# Side chains at the interface of a nanobody and a UBA domain-containing protein

The starting design is a nanobody lying across a largely helical surface of its target, a UBA domain-containing protein from Candidatus Dojkabacteria.

Target sequence: MDPKTEFESLKQELIDLGFTQEKLDELLLLGTEEILDIAITSLEQSEDDTALEELANMLQTPPTTQEEAAEKMNKVFTTAYGDNAETKKLELLNQYLKDTIEMTKKSKDLLDRYSQEDPTAIAAIQSNIDDPDAQKIQASLTE

Starting nanobody: QVQLQESGGGLVQAGGSLRLSCAASGNTFSRINMGWYRQAPGKEREFVAAIGLFGATRYADSVKGRFTISRDNAKNTVYLQMNSLKPEDTAVYYCASRRNRYWGQGTQVTVSS

In silico complex, binder last:
Amino acid sequence: MDPKTEFESLKQELIDLGFTQEKLDELLLLGTEEILDIAITSLEQSEDDTALEELANMLQTPPTTQEEAAEKMNKVFTTAYGDNAETKKLELLNQYLKDTIEMTKKSKDLLDRYSQEDPTAIAAIQSNIDDPDAQKIQASLTE
Amino acid sequence: QVQLQESGGGLVQAGGSLRLSCAASGNTFSRINMGWYRQAPGKEREFVAAIGLFGATRYADSVKGRFTISRDNAKNTVYLQMNSLKPEDTAVYYCASRRNRYWGQGTQVTVSS
Repeated sequence: MDPKTEFESLKQELIDLGFTQEKLDELLLLGTEEILDIAITSLEQSEDDTALEELANMLQTPPTTQEEAAEKMNKVFTTAYGDNAETKKLELLNQYLKDTIEMTKKSKDLLDRYSQEDPTAIAAIQSNIDDPDAQKIQASLTE
Repeated sequence: QVQLQESGGGLVQAGGSLRLSCAASGNTFSRINMGWYRQAPGKEREFVAAIGLFGATRYADSVKGRFTISRDNAKNTVYLQMNSLKPEDTAVYYCASRRNRYWGQGTQVTVSS
């Protein structure tokens, strides 16, 4: 499956799992910040100090429009991955979405078993009450 | 070499406010995925808030609506405005950068009941 087709399929799967378009847009914004850090880390492992300095100067000024943000992101990925930039960007975004789908399915399964009074699910939620993910699950149960 | 220095901690009454600062030294990349974590005595370090270079923010549910993360790129500084403080917020607060690749030394926040 080509990366663009996979990207659209993963977004639809999140919608089918109950994500609104607004939540999906927020997720993609967070995913964009995540893959930016991955690309910069890859560049830091190279020894091209000139490329790193140029990108650092460009990123010092935050983007003011979506178009400017996309241009800056594309410049980072082109510098890091060359001709593979678009493919790598989609691969990283797709992995981010896949991880989110997996976590969402696990949370739904845990909540479903909790509602059926499964002792292992109840123990798992209660033992992680200070964990942010466990708190999200517990908050969902009280609705 | 990236260094992070927190400031602004202290003693405050419940219901009060504090503003933490994290000054970053180094290049622009030190400011990607800046965040705050906290650790209370005898507990594991927990996530509080994060801000990305393009402005995306995240908050732990326990602080959402009370805490605000922001950044000032001209000063290479990230802030955590903490309002409506509770005794449960008492902890050492750490600034972190680049998905916890770099850490500050921490600043103590103590909220008295």

Residues are numbered sequentially along each chain, without an antibody numbering scheme. The nanobody's CDR1 loop sets Phe29 against the target's Ile40, Leu52, Leu55, Ala56 and Leu59. The CDR2 backbone hydrogen-bonds to target Glu33, and the arginines of CDR3 form salt bridges with target Glu34, Asp37 and Glu44.

All structures and outcomes here are computed, not measured. Each mutant is compared with the parent sequence, meaning the best design up to that point.

## 1. Position 58

How would leucine in place of Arg58, in the binder's CDR2, change the interaction with the target?

Prediction: It would strengthen it greatly. Arginine packs against target Leu30, and leucine keeps that contact while also reaching Ser140. The binder's framework gains contacts with target Ile129, Pro132 and Gln135. A compact, uncharged side chain probably suits the nonpolar Leu30 better and lets the framework settle closer. Leu58 joins the parent sequence.

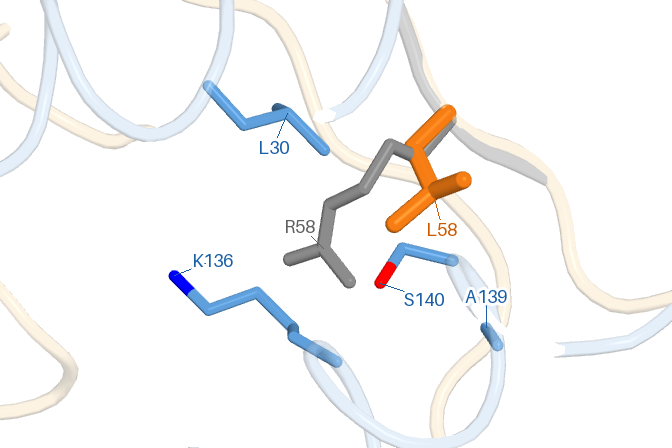
Leucine (orange) in place of Arg58 (gray, from the old binder laid onto the new pose), with target Leu30, Lys136, Ala139 and Ser140 in blue. Throughout, dashed lines are the polar contacts of just the one model drawn; some don't hold up in repeat predictions, and the text doesn't count them.

## 2. Positions 53 and 100

Is the mutant with asparagine in place of Leu53 (CDR2) and lysine in place of Asn100 (CDR3) affinity-enhancing, affinity-reducing or neutral?

Prediction: Strongly affinity-reducing. Asn53 adds a hydrogen bond to the backbone of target Leu59 but gives up leucine's packing on Leu36 and Leu59. Lys100 loses the contact with target Pro132, and the pose shifts. Lost nonpolar contact may outweigh the new bond, though either substitution could be responsible.

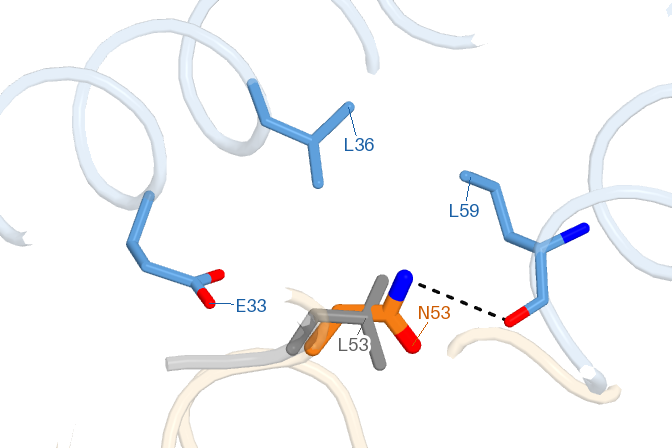
Asparagine in place of Leu53, with target Glu33, Leu36 and Leu59.

## 3. Position 54

Does isoleucine in place of Phe54, in CDR2, make this a weaker binder?

Prediction: Yes, much weaker. The phenylalanine ring rests against target Leu59, Pro63 and Met73. Isoleucine preserves the backbone hydrogen bond to Glu33 but packs only on Leu36. Being hydrophobic is apparently not enough here, and the site seems to need the ring's reach.

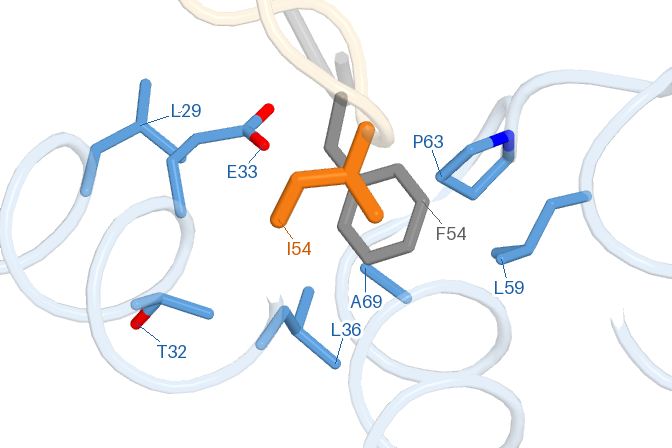
Isoleucine in place of Phe54, with target Glu33, Leu36, Leu59 and Pro63.

## 4. Positions 55 and 58

Would serine in place of Gly55 and lysine in place of Leu58, both in CDR2, be a step backward?

Prediction: Yes, binding worsens sharply. In the parent sequence, Gly55 makes no lasting contact and Leu58 touches target Leu30 and Ser140. The mutant has no reliable pose from which to read new contacts. Serine may restrict the loop, or lysine's charge may sit poorly beside Leu30.

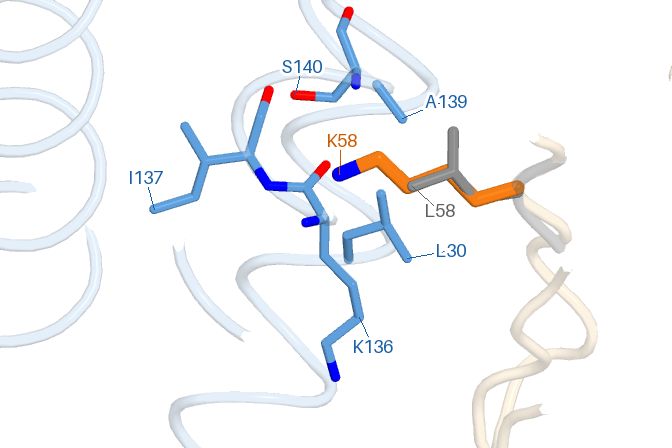
Lysine in place of Leu58, laid onto the earlier pose, with target Leu30, Lys136 and Ser140.

## 5. Positions 32 and 58

How would methionine in place of Ile32 (CDR1) and tryptophan in place of Leu58 affect binding?

Prediction: They would weaken it. Ile32 packs on target Leu36, Asp37 and Ile40, whereas methionine finds no stable partner. Trp58 keeps target Leu30 but trades Ser140 for Glu33. The pose moves, and the binder's Thr28 loses its hydrogen bond. Either new side chain could be a poor fit in shape.

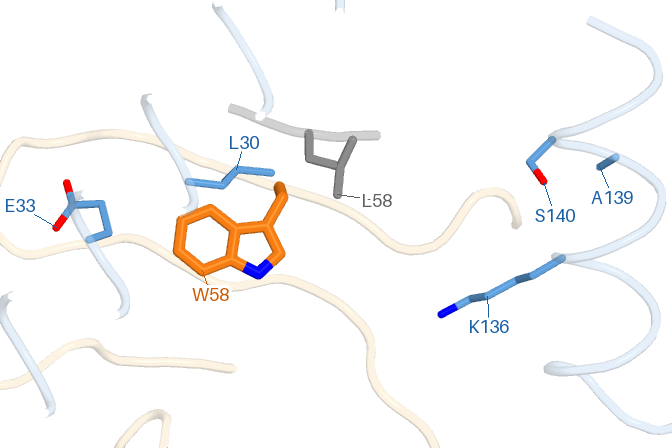
Tryptophan in place of Leu58, with target Leu30, Glu33 and Ser140.

## 6. Positions 52 and 56

How should the CDR2 mutant with isoleucine in place of Gly52 and proline in place of Ala56 be classified?

Prediction: Strongly affinity-reducing. Gly52 grazes target Glu33 and Ala56 of the binder rests on target Leu29, but the mutant yields no dependable pose. Isoleucine adds bulk, while proline stiffens the backbone and removes an amide hydrogen. Either might distort the loop beside Glu33.

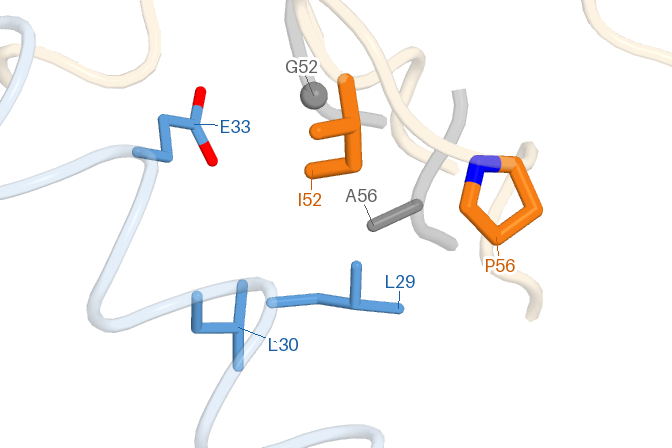
Isoleucine in place of Gly52 and proline in place of Ala56, with target Leu29, Leu30 and Glu33.

## 7. Position 54

Is the binder any weaker with histidine in place of Phe54?

Prediction: Yes, far weaker. The mutant cannot be placed on the target with confidence. Histidine is aromatic but smaller and more polar than phenylalanine, so it plausibly suits the patch of target Leu59, Pro63 and Met73 poorly. Together with the isoleucine result, this suggests a need for a large nonpolar ring.

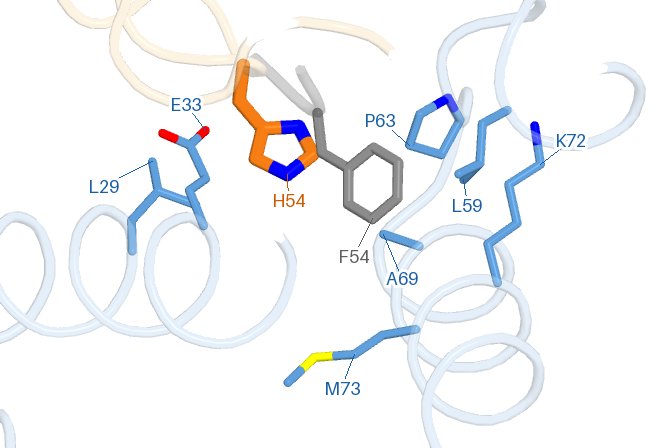
Histidine in place of Phe54, with target Glu33, Leu59, Pro63 and Met73.

## 8. Position 29

Would isoleucine in place of Phe29, in CDR1, set the binder back?

Prediction: Yes, binding worsens. Phenylalanine lies among target Ile40, Leu52, Leu55, Ala56 and Leu59, and isoleucine holds none of them consistently. The pose shifts, with the binder's Ser30 taking over Thr28's hydrogen bond to the backbone of target Ala56. The lost packing probably contributes to the decline.

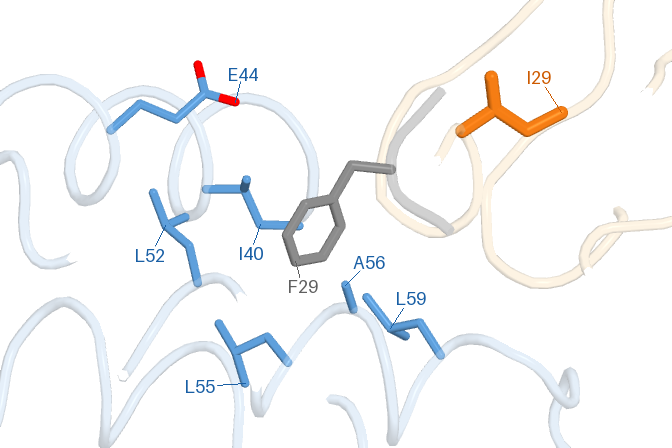
Isoleucine in place of Phe29, with target Ile40, Leu52, Leu55, Ala56 and Leu59.

## 9. Positions 58 and 59

What would phenylalanine in place of both Leu58 and Tyr59, in CDR2, do to the interaction?

Prediction: It would weaken it greatly. Like tryptophan, Phe58 touches target Leu30 and Glu33 and loses Ser140. Phe59 gives up tyrosine's faint contact with target Ala139. The binder shifts and its CDR1 loses contacts. A ring at 58 may displace it, but the missing hydroxyl at 59 could also matter.

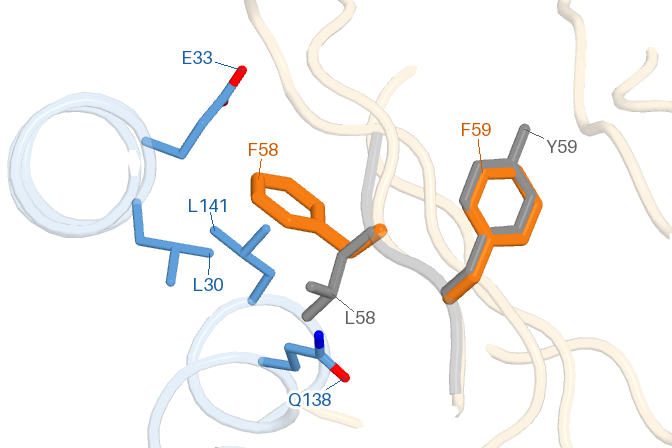
Phenylalanine in place of Leu58 and Tyr59, the old binder laid onto the new pose, with target Leu30, Glu33, Gln138 and Leu141.

## 10. Position 53

Does valine in place of Leu53 count as affinity-enhancing, affinity-reducing or neutral?

Prediction: Affinity-reducing. Valine retains the backbone hydrogen bond to target Glu33 and the packing on Leu59, but no longer reaches Leu36. The pose shifts, and the binder's Phe29 slips off target Ile40. The side chain is probably too short to bridge the two leucines.

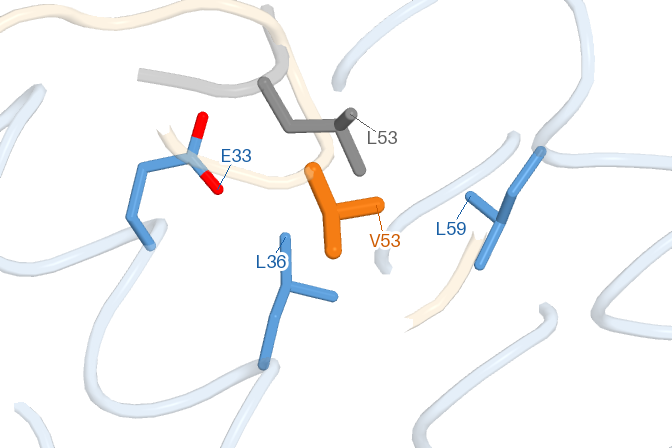
Valine in place of Leu53, with target Glu33, Leu36 and Leu59.

## 11. Positions 28 and 58

Does tyrosine in place of both Thr28 (CDR1) and Leu58 make a weaker binder?

Prediction: Yes, a much weaker one. Thr28 hydrogen-bonds to the backbone of target Ala56 and packs on Leu59, while Leu58 lies against target Leu30 and Ser140. With the tyrosines, no trustworthy pose emerges. Crowding at either site is plausible but cannot be confirmed.

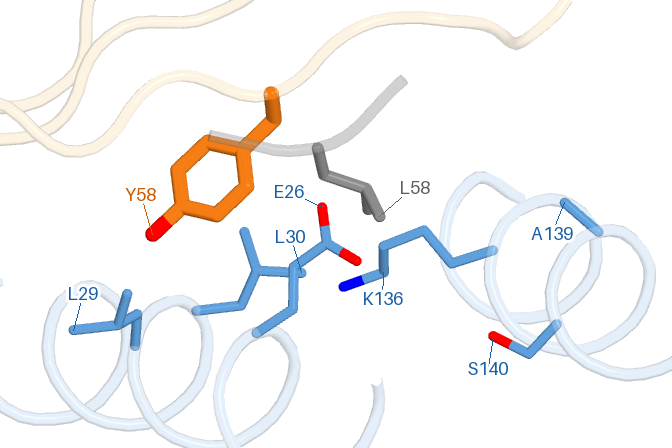
Tyrosine in place of Leu58, with target Leu30, Lys136, Ala139 and Ser140.

## 12. Positions 30 and 53

Would alanine in place of Ser30 (CDR1) and tyrosine in place of Leu53 be a step backward?

Prediction: No, a step forward. Neither serine nor alanine at 30 holds a steady contact. Tyr53 keeps leucine's contacts with target Glu33, Leu36 and Leu59, extends to Pro63 and Lys72, and hydrogen-bonds to the backbone at Leu59 and Thr61. In the shifted pose, the binder's Phe47 also forms a backbone hydrogen bond with target Ile129.

Tyrosine's combination of a packing ring and a polar tip offers a likely explanation, although neither substitution is tested alone. Both enter the parent sequence, alongside Leu58.

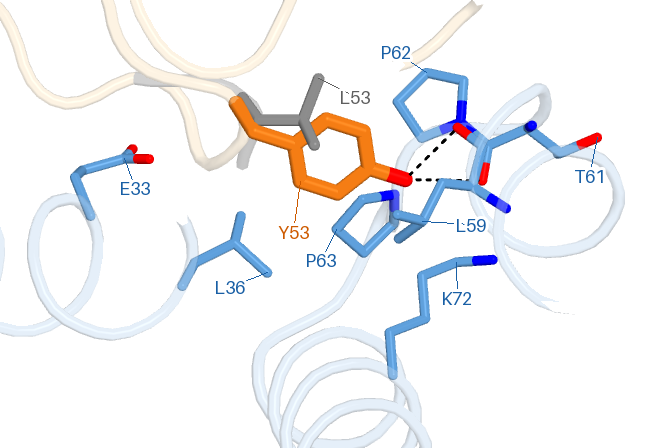
Tyrosine in place of Leu53, with target Glu33, Leu36, Leu59, Thr61, Pro63 and Lys72.

## 13. Position 52

How would serine in place of Gly52 change the interaction?

Prediction: It would weaken it greatly. Serine packs on target Glu33, which glycine only brushes, but the binder's Glu46 and Phe47 lose contacts with target Ile129 and Asp130. Even a small side chain here may disturb how the framework sits, so an added local contact need not help overall.

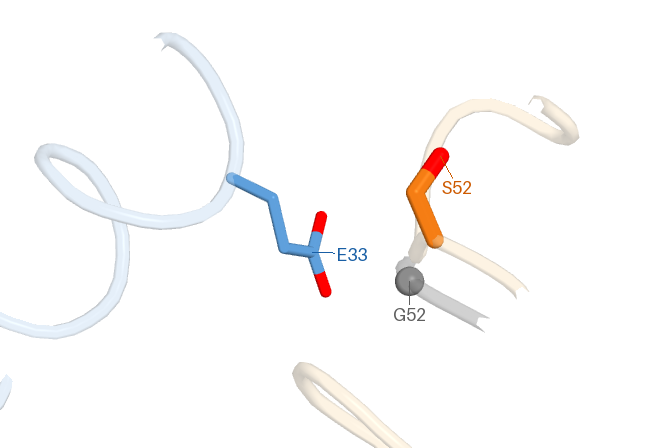
Serine in place of Gly52, with target Glu33.

## 14. Position 29

Is tryptophan in place of Phe29 affinity-enhancing, affinity-reducing or neutral?

Prediction: Strongly affinity-reducing. Tryptophan touches the same target residues as phenylalanine, but the binder's nearby Ile32 loses its packing on target Leu36, Asp37 and Ile40. The larger ring may prop the rest of the loop away from the helix.

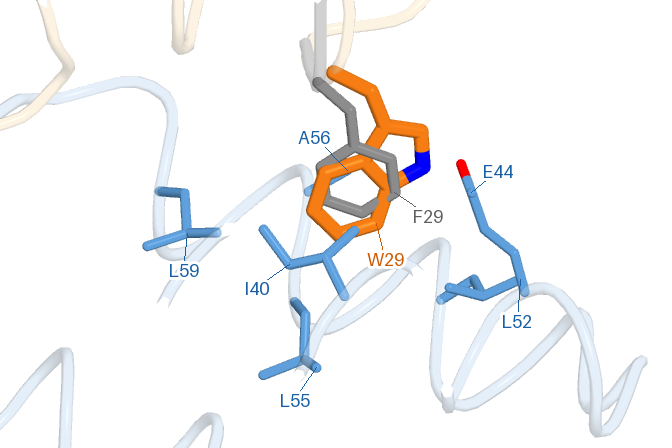
Tryptophan in place of Phe29, with target Ile40, Leu52, Leu55, Ala56 and Leu59.

## 15. Positions 32 and 58

Is binding weaker with glutamate in place of Ile32 and arginine in place of Leu58?

Prediction: Yes, much weaker. Glu32 loses isoleucine's packing, only skimming target Ile40 and Leu59, and may be repelled by Asp37. In this parent sequence Leu58 contacts target Leu30, Pro132 and Lys136, of which arginine keeps only Leu30. That reversal undoes the first mutant's substitution, so glutamate is unlikely to bear all the blame.

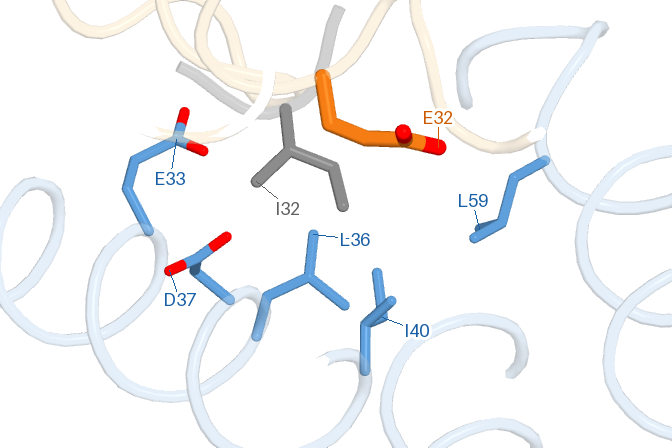
Glutamate in place of Ile32, with target Leu36, Asp37, Ile40 and Leu59.

## 16. Position 32

Would tryptophan in place of Ile32 be a step backward?

Prediction: Yes, a large one. Tryptophan keeps none of isoleucine's packing on target Leu36, Asp37 and Ile40. The pose shifts and the framework loses its hold on target Ile129, which a new salt bridge from the binder's Arg99 to Asp37 does not offset. Isoleucine's compact, branched shape seems to fit this spot better.

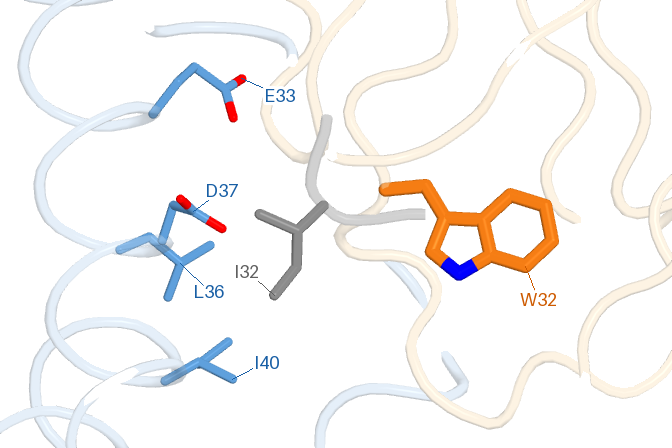
Tryptophan in place of Ile32, with target Glu33, Leu36, Asp37 and Ile40.

## 17. Positions 29 and 101

How would valine in place of Phe29 and glutamate in place of Arg101 (CDR3) change the interaction?

Prediction: They likely wouldn't change it. Val29 packs only on target Ala56, and Glu101 loses arginine's bonds to target Thr41 and Glu44. The binder's Arg99 picks up Asp37 and Thr41, and Arg98 packs on Ile40. This may compensate, but the contacts do not fully explain the even result, especially given the decline with isoleucine at 29. The parent sequence stays unchanged.

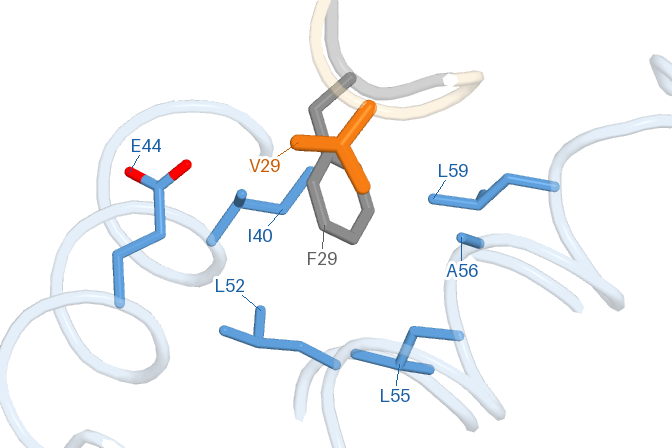
Valine in place of Phe29, with target Ile40, Leu52, Leu55, Ala56 and Leu59.

## What the target wants from a binder

The best design overall comes from mutant 12 and carries Ala30, Tyr53 and Leu58. Its modelled interface is confident, and it is predicted to bind far better than the starting nanobody.

Final nanobody: QVQLQESGGGLVQAGGSLRLSCAASGNTFARINMGWYRQAPGKEREFVAAIGYFGATLYADSVKGRFTISRDNAKNTVYLQMNSLKPEDTAVYYCASRRNRYWGQGTQVTVSS

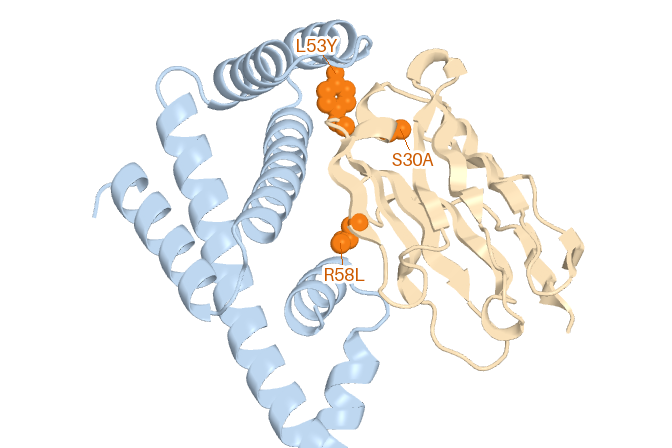
The final complex, with the target in pale blue, the binder in pale orange and the side chains that differ from the start as orange spheres.

In CDR2, the predictions favor a backbone that hydrogen-bonds to target Glu33, with glycine kept at 52 and nonpolar side chains around it. Tyr53, introduced with Ala30, both packs and bonds to the target backbone. Phe54 supplies a large nonpolar ring near target Pro63 and Met73, and Leu58 suits target Leu30 better than arginine does.

In CDR1, they favor Phe29 in the hydrophobic patch around target Leu52 and Leu55, although valine is tolerated alongside Glu101, and Ile32 against target Leu36 and Ile40. The CDR3 arginines complement the target's acidic residues, but Arg101 is not shown to be essential. Framework Glu46 and Phe47 add a foothold at target Ile129.

The predictions argue against tryptophan at 29 or 32, isoleucine at 29, even a small side chain at 52, valine at 53, and smaller or more polar residues at 54. Aromatic residues and lysine at 58 also fare poorly, though only in combination with other substitutions. Overall, they favor side chains that fill their own site without pulling the rest of the binder off the target.